Researcher: The target is a CRM domain-containing protein from Methanosarcinales: MNKSVEPLTMKPLINIGKSGVTDQVVSEIKEQMKGKSEIKIRILRNAPASATETASEVASRTGFNVEDVRGRTAILSR

The starting binder is a nanobody: EVQLVESGGGLVQPGGSLRLSCAASGFTFSIFSMSWVRQAPGKGLEWIGRINNKGTTNYNPSLQSLVTISRDNSKNTLYLQMNSLRAEDTATYYCARGRGPNPLALKYWGQGTTVTVSS

Predicted structure:
Amino acid sequence: MNKSVEPLTMKPLINIGKSGVTDQVVSEIKEQMKGKSEIKIRILRNAPASATETASEVASRTGFNVEDVRGRTAILSR
Amino acid sequence: EVQLVESGGGLVQPGGSLRLSCAASGFTFSIFSMSWVRQAPGKGLEWIGRINNKGTTNYNPSLQSLVTISRDNSKNTLYLQMNSLRAEDTATYYCARGRGPNPLALKYWGQGTTVTVSS
Repeated sequence: MNKSVEPLTMKPLINIGKSGVTDQVVSEIKEQMKGKSEIKIRILRNAPASATETASEVASRTGFNVEDVRGRTAILSR
Repeated sequence: EVQLVESGGGLVQPGGSLRLSCAASGFTFSIFSMSWVRQAPGKGLEWIGRINNKGTTNYNPSLQSLVTISRDNSKNTLYLQMNSLRAEDTATYYCARGRGPNPLALKYWGQGTTVTVSS
């Protein structure tokens, strides 16, 4: 059985920009994960930290797992 | 600087068991999925399995009866337990950050540890 959607075909649900990982972003990510096993986020070029650092902060604040970080996108799972 | 260092390889007789370790540093180990991959001499990469932040595993179906992946997040260490080893399990074993199952999509790898199964 195929597992999660290949990152190339999955569209990011949330962009993280110059304000970084705000409480609002964390709340939105939690909301978007409802009813899903994973979601994709994009870390915009104006974000204050690297994609890996940003994904790590999101994961720590949500309790979600980081499945993959590729370029400026990350796959998070419940 | 992500670092992954495998250890525990060596010579083992057929039917034997071996536990490999992977020490991780340079990233928050406890929140990432991690994979084991192997490469037999002259062969391509073979994904063994992955484990997520909560300890949930997924395995290559052809190997799942032979291997168990575990992690100790307090020690930043990933483990591969191998049992009932056969000559065809002779390979270099790598840990990598990410879920697989396509090994070519995994960006951060260790240097590998070599397991030789020989009588």

Where do they meet?

Modeller: All structures and binding effects here are computed, not measured. Numbering runs sequentially along each chain, with no antibody scheme. The site includes the target's strand residues N65, V66, E67 and V69, nearby E38, and a helix bearing T52, S56 and A59. The binder's CDR1 and CDR3 form backbone hydrogen bonds with that strand, while R50 in CDR2 makes a salt bridge to target E67.

Researcher: Binder R99, in CDR3, forms a salt bridge with target E38, rests against E67 and bonds to its backbone. Is binding preserved in R99Q?

Modeller: No, predicted binding is greatly reduced, and no reliable pose emerges. Glutamine is polar but neutral, so losing the charge pair with E38 is a likely cause.

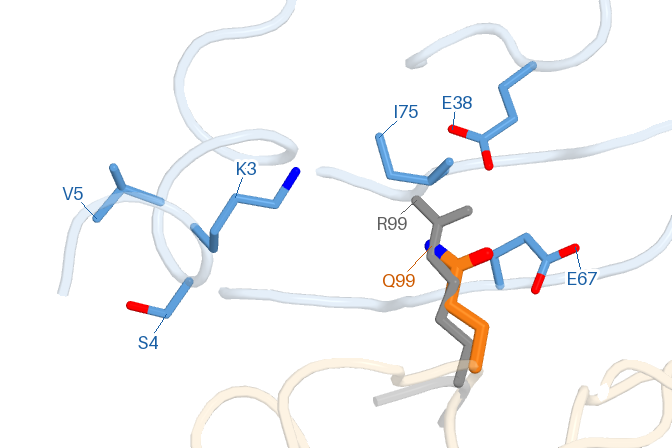
R99Q near target E38 and E67, with the old side chain gray, the new one orange and target residues blue. Only one of the repeated predictions is pictured each time, with dashes for its possible hydrogen bonds; the text follows the consensus of the predictions, so the two can differ.

Researcher: R99V puts a short, branched side chain in place of that same arginine. Gain, loss, or wash?

Modeller: A large predicted loss, again without a dependable pose. Valine presumably lacks both the reach and the charge to engage target E38.

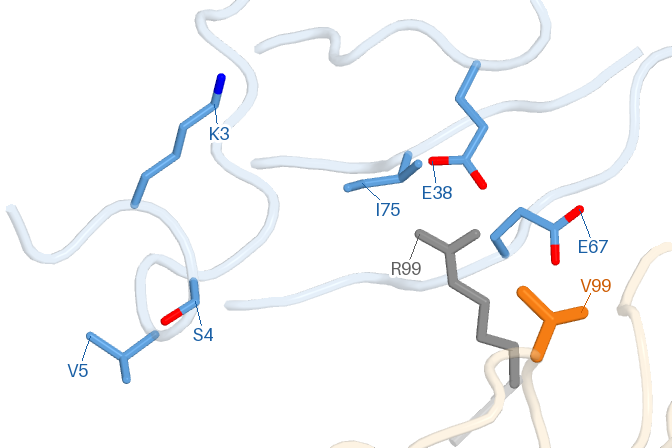
R99V with target E38, E67 and I75.

Researcher: Binder S33, in CDR1, hydrogen-bonds to target N65 and E67, and its backbone bonds to N65 and V66. Does S33Y outperform the starting design?

Modeller: It is predicted to underperform badly. Its placement is uncertain, but a tyrosine ring is probably too bulky where the two backbones run so close.

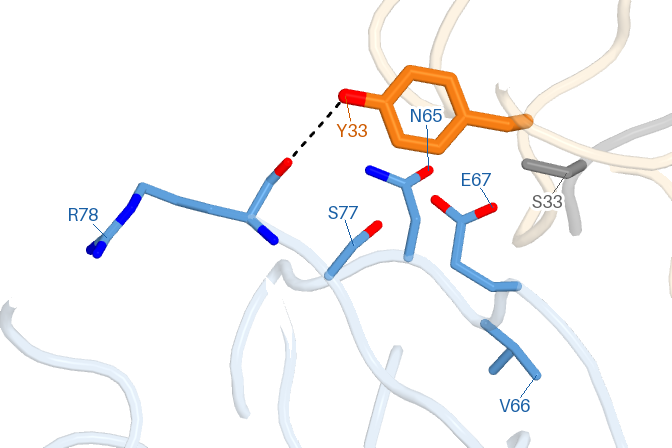
S33Y with target N65, V66 and E67.

Researcher: Binder P101, in CDR3, has no steady target contact. Does P101L make a better binder?

Modeller: Yes, the prediction improves, and this mutant becomes the current lead. Leucine settles against S4 and V5 near the target's N-terminus. Burying extra nonpolar surface likely helps, though lifting proline's backbone constraint could also contribute.

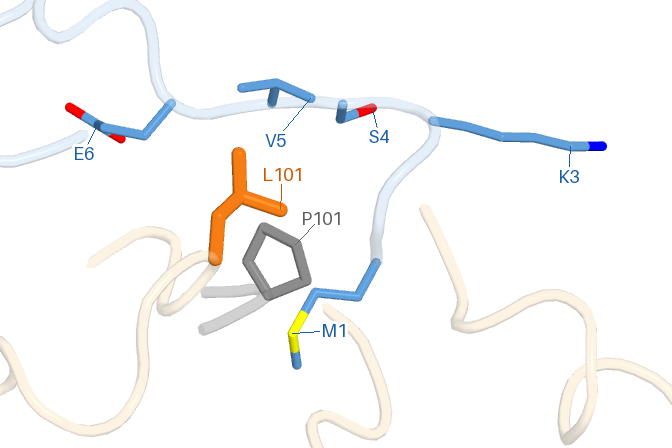
P101L with the target's N-terminal residues, including S4 and V5.

Researcher: Binder A105, in CDR3, only grazes target R70. Suppose I claim A105D binds better than the current lead. Agree or disagree?

Modeller: Disagree; it is predicted to bind far worse, with no trustworthy pose. A nearby arginine does not guarantee a salt bridge. Aspartate might disturb the loop or sit poorly near the acidic strand, but the contacts don't settle it.

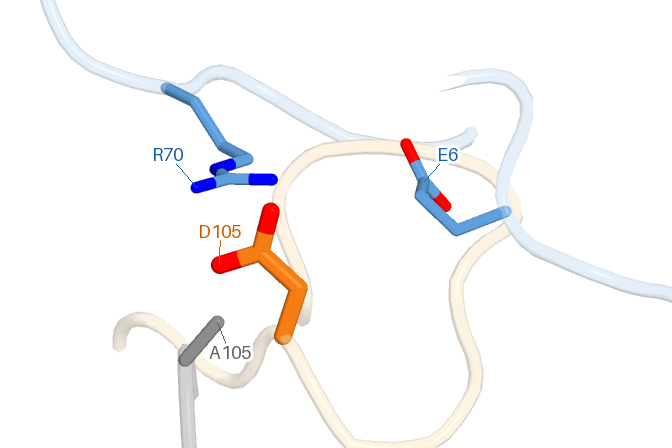
A105D laid onto the earlier design's pose, with target E6 and R70.

Researcher: Binder G98, in CDR3, lightly brushes target E67 and D68. Might G98S be expected to bind differently?

Modeller: Yes, much poorer binding is expected, and no clear pose results. The loop may need glycine's flexibility here, or have no room for a side chain.

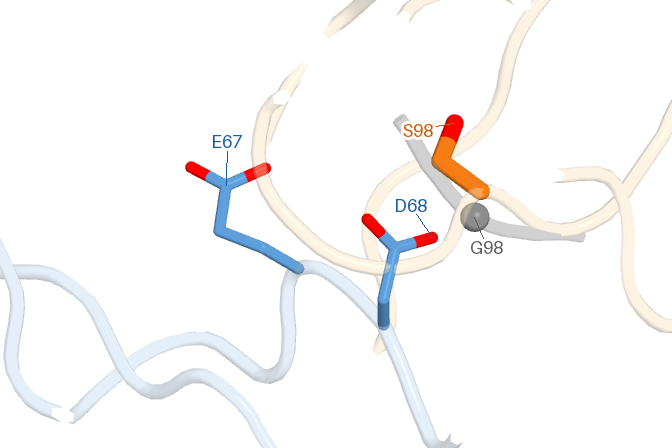
G98S laid onto the earlier design's pose, with target E67 and D68.

Researcher: In the current lead, binder R99 keeps its contacts with target E38 and E67, and its backbone also bonds to D68. Is binding preserved in R99N?

Modeller: No, it is reduced in the prediction. Asparagine retains the backbone bond and packing with E67 but loses the E38 salt bridge and the D68 bond. As with glutamine and valine, the missing positive charge probably matters.

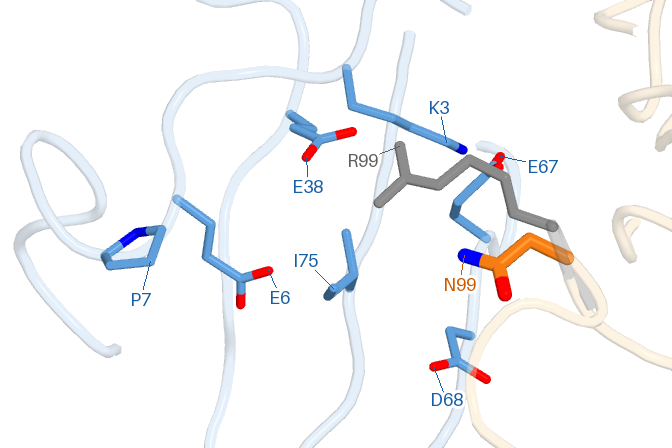
R99N with target E38, E67 and D68.

Researcher: Binder N52, in CDR2, lies against target N65. A quick check on N52V: gain, loss, or wash?

Modeller: A predicted wash, so asparagine stays. Valine lies against N65 too, suggesting that this contact doesn't require a polar side chain.

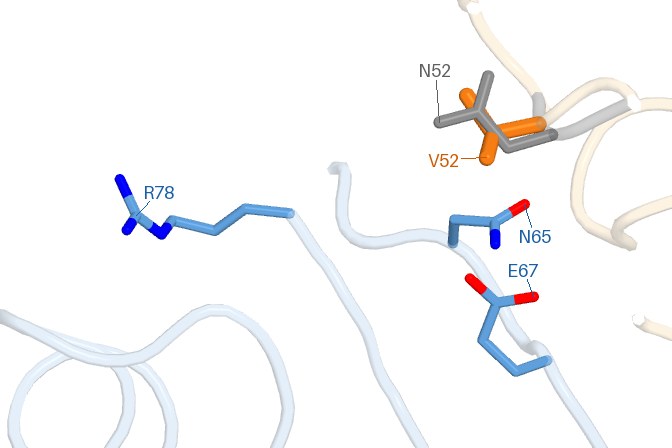
N52V with target N65, E67 and R78.

Researcher: Binder G100, in CDR3, makes only glancing contact with target D68. Is it fair to say G100E outperforms the current lead?

Modeller: No, it is predicted to underperform. Glutamate gains a salt bridge with target R70 but also sits close to the negative D68. That repulsion, perhaps with lost loop flexibility, seems to outweigh the new pairing.

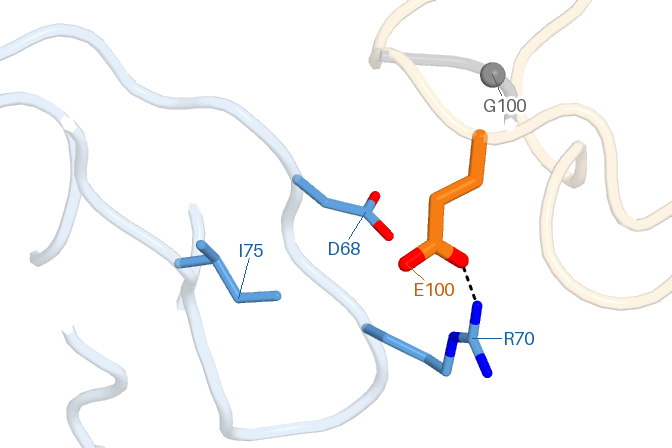
G100E with target D68, R70 and I75.

Researcher: S33T adds a methyl group to the binder serine that bonds with target N65, V66 and E67. Does that make a better binder?

Modeller: No, a worse one by prediction. Threonine keeps the hydroxyl bonds to N65 and E67 and the backbone pairing with V66, but its backbone bond to N65 disappears. The methyl may nudge the loop out of a snug fit.

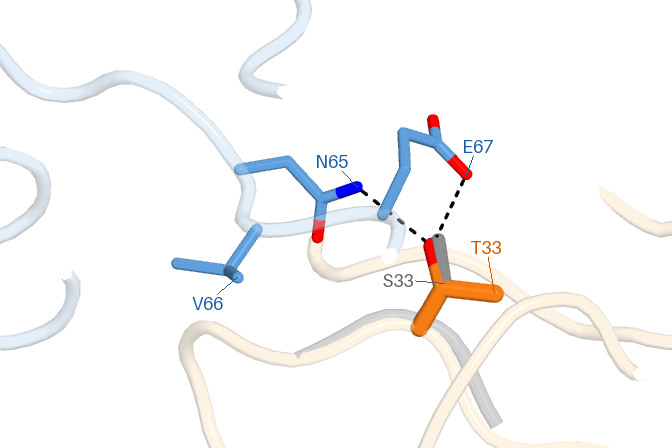
S33T with target N65, V66 and E67.

Researcher: Binder I31, in CDR1, leans on S56 and A59 of the target helix and pairs with the backbone of V66. Say I claim I31V beats the current lead. Do you agree?

Modeller: I agree; its predicted binding is better, and the current lead is now I31V/P101L. Valine keeps those contacts, while neighbouring binder F32 gains one with target V69. The smaller side chain plausibly lets CDR1 seat more closely.

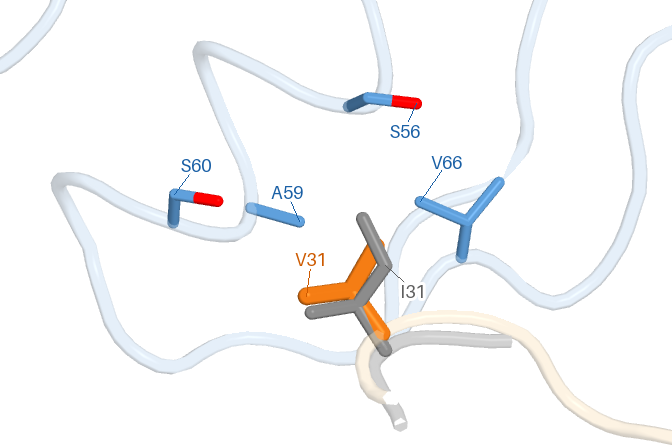
I31V with target S56, A59, S60 and V66.

Researcher: Binder F32, in CDR1, now rests on target V66 and V69. Would you expect F32I to bind more poorly, similarly or better?

Modeller: Poorer binding is expected. Isoleucine keeps V66 but loses V69. Both side chains are hydrophobic, so the difference probably lies in the ring's ability to span both valines.

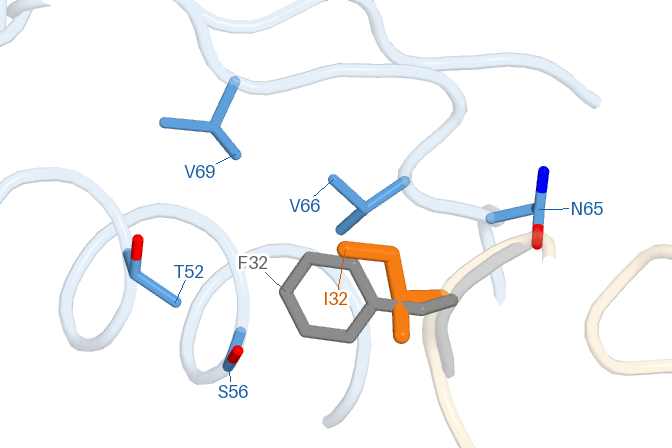
F32I with target T52, S56, V66 and V69.

Researcher: In the current lead, binder N52 scarcely reaches target N65. Is binding preserved in N52L?

Modeller: Yes, predicted binding is essentially preserved, and the lead is unchanged. Leucine packs against N65 and binder K54 gains contact with target G63, but binder R97 loses a hydrogen bond to target T52. Those changes may cancel out.

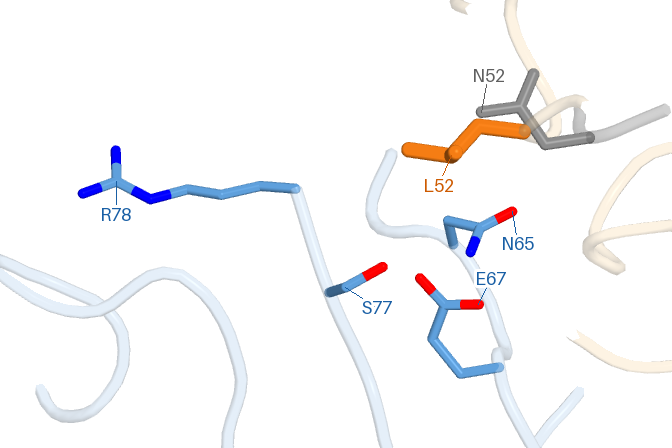
N52L with target N65, E67, S77 and R78.

Researcher: S33N swaps the binder hydroxyl that bonds to target N65 and E67 for an amide. Gain, loss, or wash?

Modeller: A large computed loss. The backbone bonds to N65 and V66 survive, as does packing against E67, but both side-chain hydrogen bonds vanish. Polarity alone seems insufficient, since the longer amide probably cannot occupy the hydroxyl's spot.

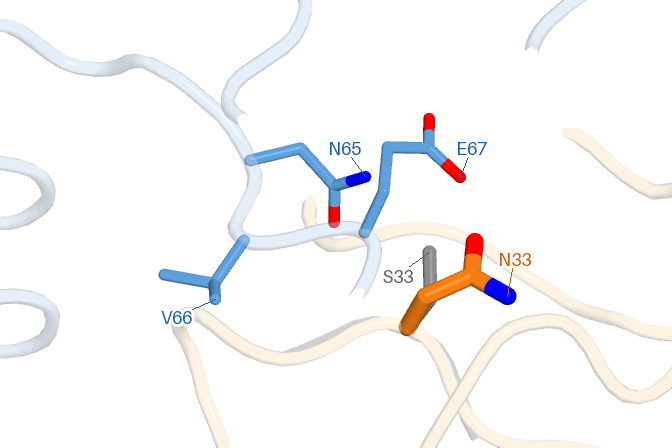
S33N with target N65, V66 and E67.

Researcher: S33G removes that serine's side chain altogether. Does it outperform the current lead?

Modeller: No, it is predicted to fall far short. Glycine keeps its backbone bonds but loses the hydroxyl's bonds and the packing against target E67. Binder R99 also loses its backbone bond and packing with E67, and R97 its bond to target T52, although binder N52 gains contact with N65. Serine may therefore help position CDR3 as well as its own loop.

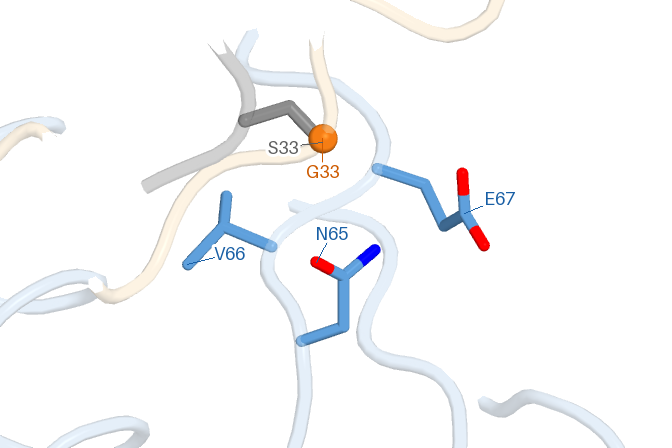
S33G with target N65, V66 and E67.

Researcher: R99F puts an aromatic ring in place of the binder arginine that engages target E38 and E67. Does it make a better binder?

Modeller: No, a far worse one in the prediction. Of those contacts, only the backbone bond to E67 remains. Bulk apparently cannot replace a long, flexible side chain with a positive tip.

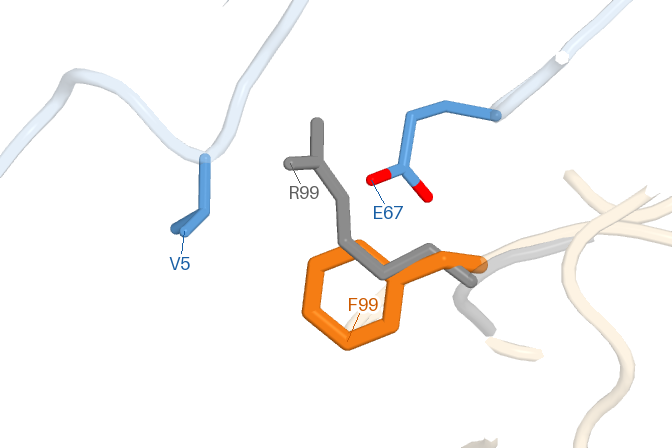
R99F with target V5 and E67, the old binder laid onto the new pose.

Researcher: Binder R97, in CDR3, hydrogen-bonds to T52 on the target helix. My claim is that R97K binds better than the current lead. Agree or disagree?

Modeller: Disagree; predicted binding is about equal, so arginine stays. Lysine also bonds to T52, suggesting that either long, positive hydrogen-bond donor can serve.

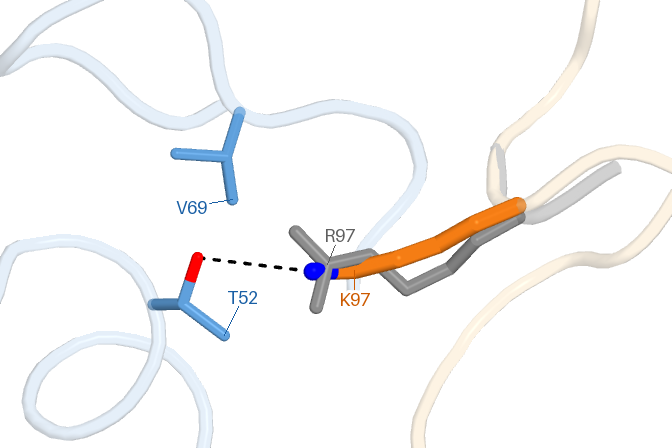
R97K with target T52 and V69.

Researcher: Binder N53, in CDR2, bonds to the backbone of target G63, and it touches N65 and bonds to it through its own backbone. Might N53S be expected to bind differently?

Modeller: No, similar binding is expected, and the mutation isn't carried forward. Serine loses the G63 bond but keeps the N65 contacts and adds a side-chain bond there, which looks like an even trade.

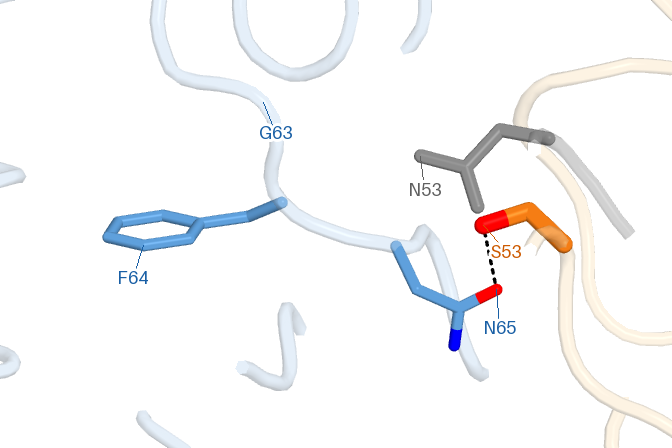
N53S with target G63, F64 and N65.

Researcher: Which design comes out best overall?

Modeller: I31V/P101L, which is predicted to bind far better than the start and has a confidently modelled interface. Its sequence is: EVQLVESGGGLVQPGGSLRLSCAASGFTFSVFSMSWVRQAPGKGLEWIGRINNKGTTNYNPSLQSLVTISRDNSKNTLYLQMNSLRAEDTATYYCARGRGLNPLALKYWGQGTTVTVSS

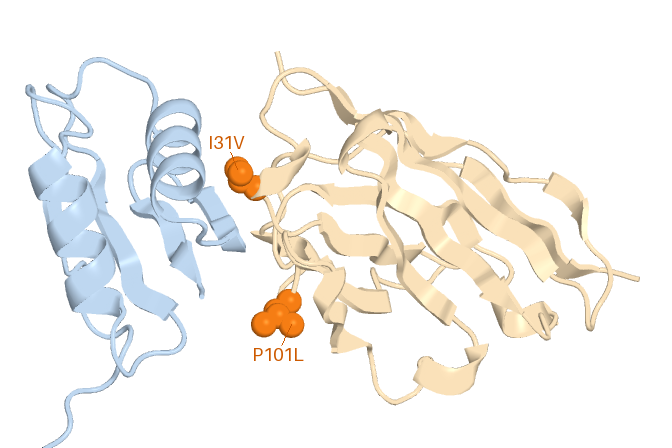
The whole final complex, with the target pale blue, the binder pale orange and the side chains of I31V/P101L as orange spheres.

Researcher: What does this target want from a binder?

Modeller: The predictions favor backbone pairing with target V66 and E67, supported by closely fitted side chains. Binder position 33 wants serine, whose small hydroxyl reaches target N65 and E67; even threonine falls short. Position 99 wants arginine, pairing with target E38. Binder R50 keeps its salt bridge to E67, though no mutant tests its importance.

Around that core, they favor valine at binder position 31 against the helix, phenylalanine at 32 across target V66 and V69, and leucine at 101. That leucine meets target S4 and V5 when introduced, but this is not among the final design's main contacts, so the reason for its benefit is less certain. The binder has more freedom at 52, which accepts valine or leucine, at 53, which accepts serine, and at 97, which accepts lysine.

They argue against resizing S33, neutralizing R99, trading the F32 ring for isoleucine, putting serine at G98, or adding acidic residues at binder positions 100 and 105, even with target R70 nearby.